The binder covers a patch of the target, a cystatin-like protein from the nasuta subgroup, where the face of a helix meets a neighboring loop and strands. Greasy side chains run through the middle of this patch, and several positively charged ones surround them. The binder is a nanobody, a single antibody domain that reaches its target mainly through three loops, CDR1, CDR2 and CDR3. All the structures and all the gains, losses and ties below were computed, not measured.

Target sequence: MVAIKLLFLTIFTLVNLSNGKPRLLKGHEHYAAKTRFLHALRYVAAVGGPKYKVSSIGAVSNEIRFGSLDIYDVDLFIGTPKPVQQCQVKIWSRPWKPGSGINIKISCDGTLEFETDY

Starting nanobody: QVQLVESGGGLVQPGGSLRLSCAASGFDFSIYNMAWFRQAPGKEREGVSWLDPFGESTTYVDSVKDRFTISRHNANNTVYLQMNMLKPEDTAIYYCAADSSPADIPDEEDYGYWGQGTQVTVSS

Numbers simply count along each chain as shown. On the target, the helix offers Y31, K34, T35, L38, H39, L41, R42 and A45, the loop K51 and Y52, and the strands K53, V54 and I57. In the starting model, binder D28 and S30 (CDR1) held target K34 by a salt bridge and a hydrogen bond, while I31 lay against K34, L38, V54 and I57. From CDR2, P53 touched L38, and F54 covered T35, L38 and H39. In CDR3, D99 paired with K53, S100 bonded to the backbone of V54, S101 rested on K53, and P102 met L41 and R42. Framework residue N74 reached Y31.

The first candidate carried two swaps, N33D in CDR1 and D52E in CDR2. Together they were computed to be unfavorable, so the starting design stayed in place. Both original residues had only grazed target R42, and the new model was too uncertain to show what replaced those touches. An acid near an arginine might seem welcome, so the contacts leave this result unexplained, and the two swaps cannot be separated.

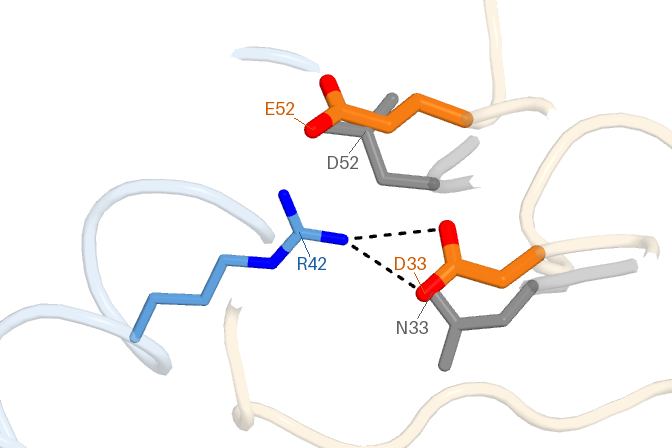
Binder swaps N33D and D52E beside target R42, with old side chains in gray, new ones in orange and target residues in blue. Throughout, dashed lines are the polar contacts of just the one model drawn; only those that persist from model to model count as bonds in the text.

The next candidate changed position 33 alone, with N33R. This swap was expected to hurt, and it was not kept. N33 had made slight contact with target R42, whereas R33 had no reliably placed contacts. A likely reason is charge: a second arginine would tend to repel the one already there.

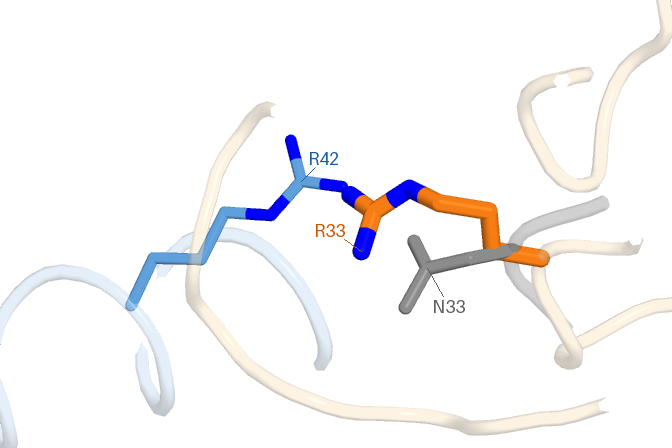
Binder swap N33R beside target R42.

In CDR3, a candidate with S101R came next. It too was computed to be unfavorable against the best design so far, still the starting one. Small, neutral S101 had rested on target K53, but the model gave no dependable placement for R101. Bringing a positive charge close to K53 probably counted against it.

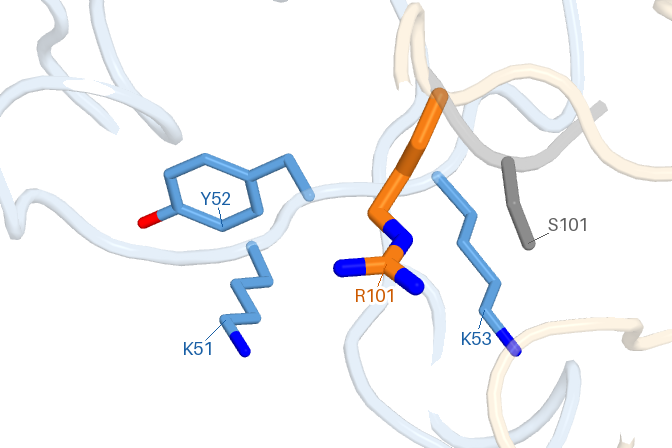
Binder swap S101R with target K51, Y52 and K53.

Two residues along CDR3, the next candidate tested A103E. The swap was computed to be strongly favorable and was carried forward. A103 had no lasting contact with the target, while E103 formed a salt bridge with K51, lay against it, and made a backbone hydrogen bond to R42. Elsewhere, N33 gained a hydrogen bond to R42 and F54 gained contact with it, though P102 lost its backbone bond there. The new pairing of opposite charges plausibly drove much of the gain.

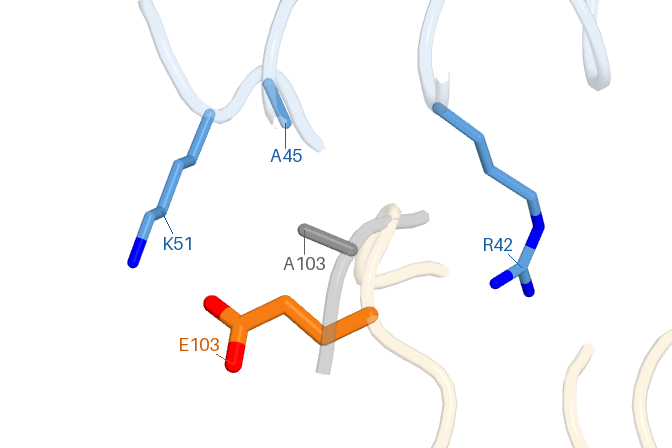
Binder swap A103E with target R42, A45 and K51.

With E103 in place, a candidate replaced its neighbor through P102T. This was expected to hurt badly, and P102 was retained. The proline had been nestled among target L41, R42, A45, K51 and Y52; T102 kept only L41 and R42, even though its backbone bonded to R42. The smaller contact area, now with a polar hydroxyl, may explain the loss.

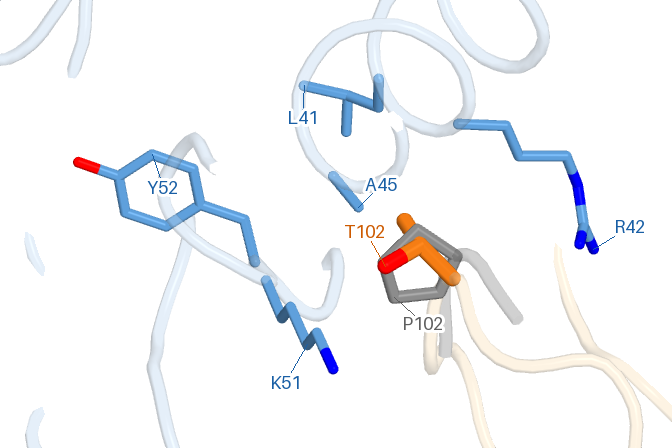
Binder swap P102T with target L41, R42, A45, K51 and Y52.

Position 33 returned in a candidate with N33S. The swap was computed to be strongly unfavorable, so N33 remained. By this stage N33 was hydrogen bonded to target R42, and no trustworthy contact could be read for S33. Serine is polar but shorter, so it may not have reached as well.

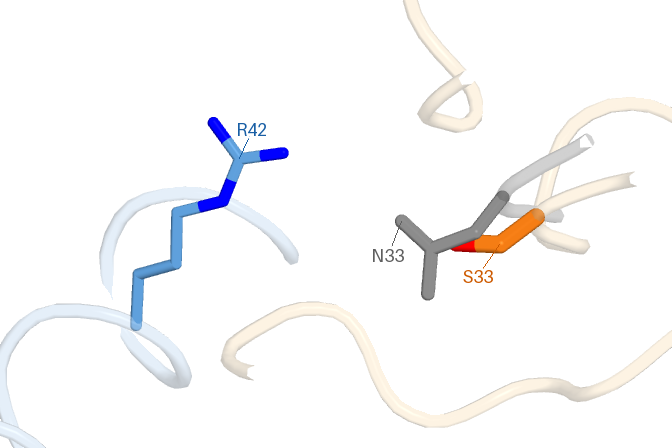
Binder swap N33S beside target R42.

Another CDR3 candidate made the conservative swap D104E. It was expected to hurt, and D104 stayed. The aspartate had formed a salt bridge with target R42, but the glutamate held no lasting contact, and F54 also lost its touch on R42. I31 gained contact with K34, which evidently did not compensate. Charge was unchanged, so the extra length of glutamate is the likelier problem.

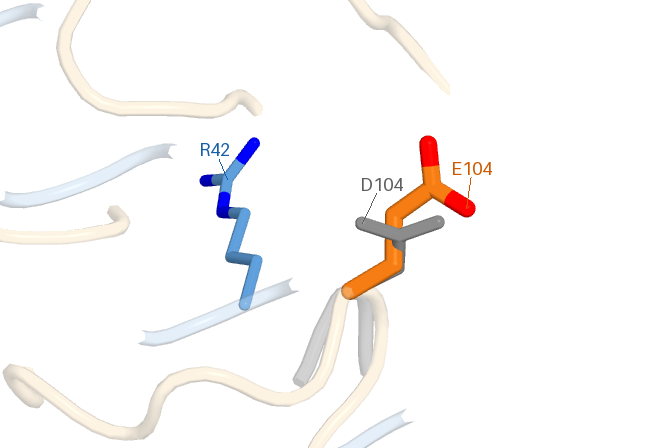
Binder swap D104E beside target R42.

The reverse kind of change, E56D in CDR2, defined the following candidate. It was computed to be neutral, close to level with the best design so far, and was not adopted. E56 had only skimmed target H39, and D56 made no stable contact. With so little at stake there, a small effect is unsurprising.

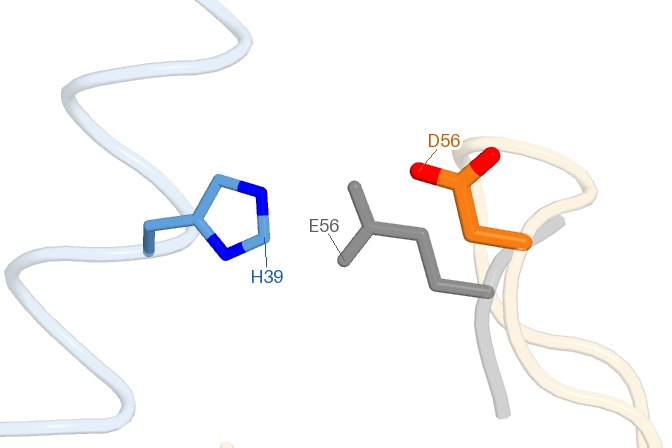
Binder swap E56D beside target H39.

One candidate then paired N33R with S100I. The combination was expected to hurt badly, and neither swap was kept. It put at risk both the N33 bond to target R42 and the S100 side-chain bond to the backbone of V54, and the new residues could not be placed with confidence. Isoleucine has no hydroxyl to make such a bond, and arginine brings like charge toward R42, but their shares of the loss are unknown.

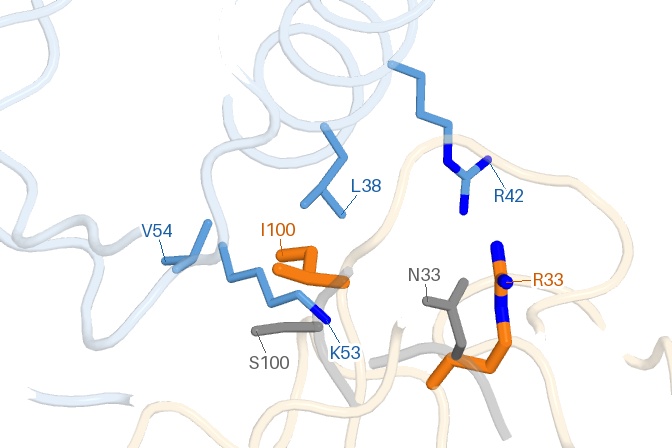
Binder swaps N33R and S100I with target L38, R42, K53 and V54.

In CDR2, the next candidate carried P53Y. It was computed to be strongly unfavorable, leaving P53 in the best design so far. The compact proline had lain against target L38, while no firm contact could be assigned to Y53. The much larger tyrosine may simply have been hard to fit.

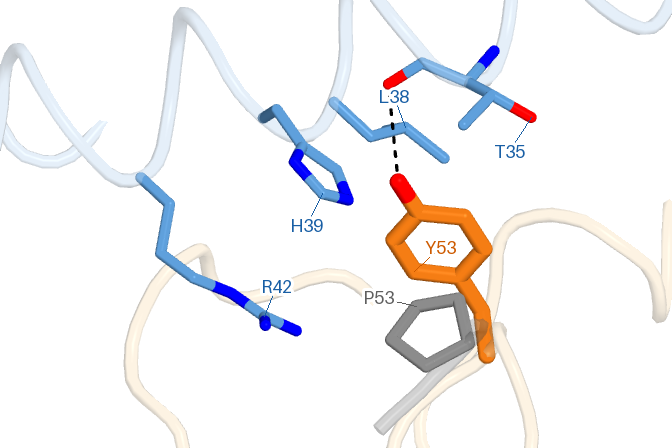
Binder swap P53Y with target T35, L38, H39 and R42.

Its neighbor changed in a candidate with F54Y. This swap was expected to hurt badly, and F54 was kept. Phenylalanine had covered target T35, L38, H39 and R42; tyrosine held the first three but not R42. The ring was still there, so the added polar hydroxyl is a plausible culprit.

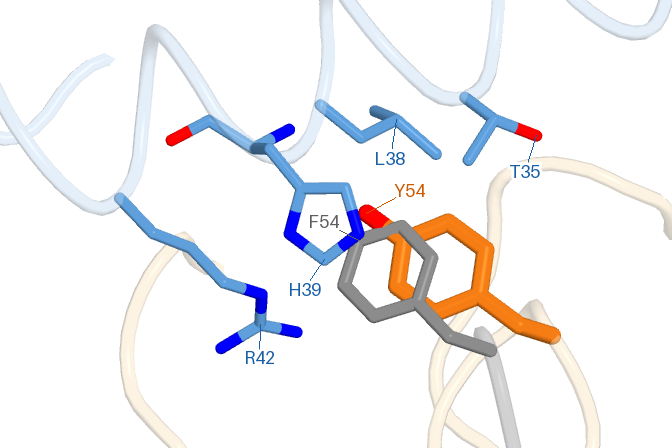
Binder swap F54Y with target T35, L38, H39 and R42.

Two CDR3 swaps, S100T and I105V, formed the next candidate. The pair was computed to be favorable, and both joined the best design so far. T100 kept the side-chain hydrogen bond to the backbone of target V54 and the contact with V54 itself; position 105 had no steady contact before or after. F54 meanwhile lost its touch on R42. These contacts do not account for the gain, nor show which swap supplied it.

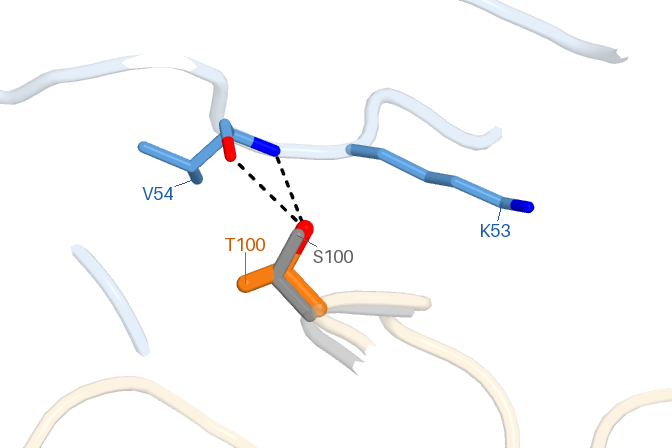
Binder swap S100T, from the S100T/I105V pair, with target K53 and V54.

F54Y then reappeared in a candidate alongside E109T. The pair was expected to hurt badly and was not kept. Both F54 and Y54 now touched the same target residues, T35, L38 and H39, while position 109 merely brushed T80 either way. Lost contacts therefore cannot explain the drop; the tyrosine hydroxyl remains a suspect, though E109T may have contributed.

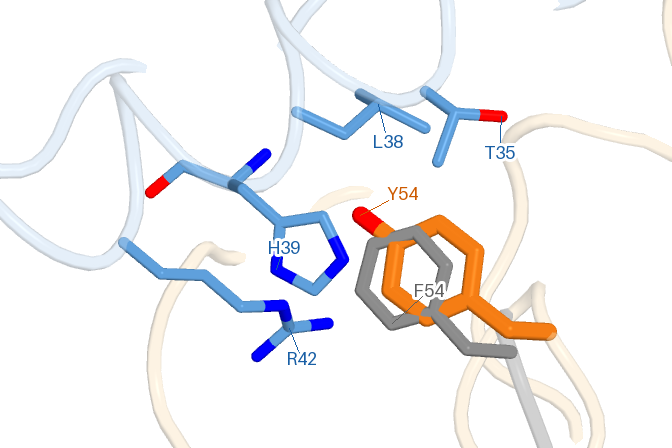
Binder swap F54Y, from the F54Y/E109T pair, with target T35, L38, H39 and R42.

A CDR2 candidate combined W50Q with D52E. Together they were computed to be strongly unfavorable, and both original residues stayed. W50 and D52 had each made only marginal contact with target R42, and neither replacement could be placed reliably. Replacing a large aromatic ring with a polar chain may have cost something, but the pairing hides each swap's share.

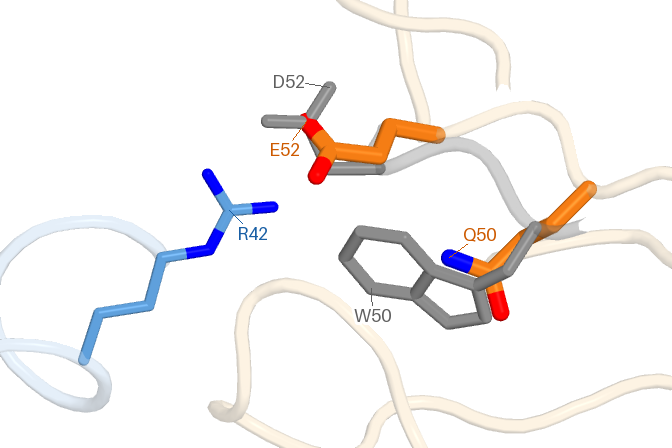
Binder swaps W50Q and D52E beside target R42.

Next came a candidate with P106R in CDR3. It was computed to be favorable and was carried forward. Neither P106 nor R106 had a steady contact with the target. F54 regained its touch on R42, while D110 lost a salt bridge with K53, so the contacts give no clear reason for the gain.

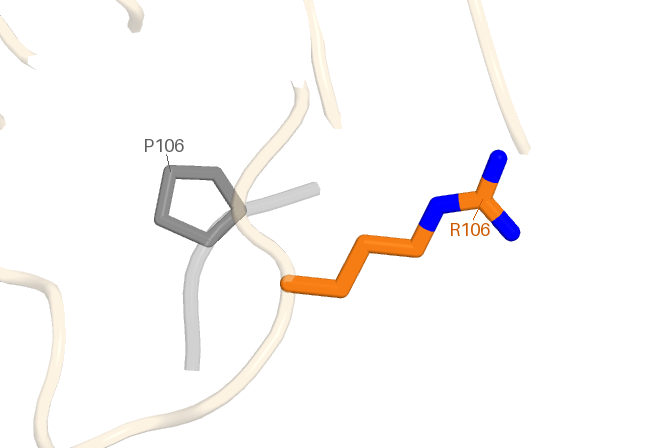
Binder swap P106R, with the old binder laid onto the new pose and no target residue close enough to be drawn.

That candidate was the overall best, carrying S100T, A103E, I105V and P106R, and it was predicted to be far better than the starting design.

Final nanobody: QVQLVESGGGLVQPGGSLRLSCAASGFDFSIYNMAWFRQAPGKEREGVSWLDPFGESTTYVDSVKDRFTISRHNANNTVYLQMNMLKPEDTAIYYCAADTSPEDVRDEEDYGYWGQGTQVTVSS

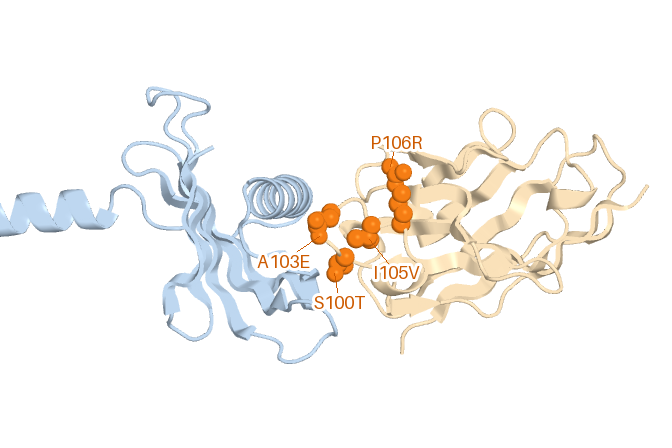
The whole final complex, with the target in pale blue, the binder in pale orange, and the side chains that differ from the start as orange spheres.

The predictions favor a binder that answers this target's positive charges with well-placed acids and fills its greasy middle with compact or aromatic side chains. In the final model, D28 pairs with K34, D99 with K53 and D104 with R42, while E103 lies against K51. Length matters too, since glutamate did worse than aspartate at 104. F54 and P102 cover the helix, and P53 adds contact at L38; the predictions disfavor tyrosine at 53 or 54 and threonine at 102. At 100, a small side chain with a hydroxyl suits the V54 backbone, and isoleucine fared badly, though only alongside N33R. N33 is best left alone: arginine and serine each lowered the prediction, and aspartate did so in company with D52E. Added positive charge is best avoided beside K53, as S101R suggests, yet P106R shows that it can be tolerated away from the contacts. Why that swap helped, and which of S100T and I105V mattered, remains open.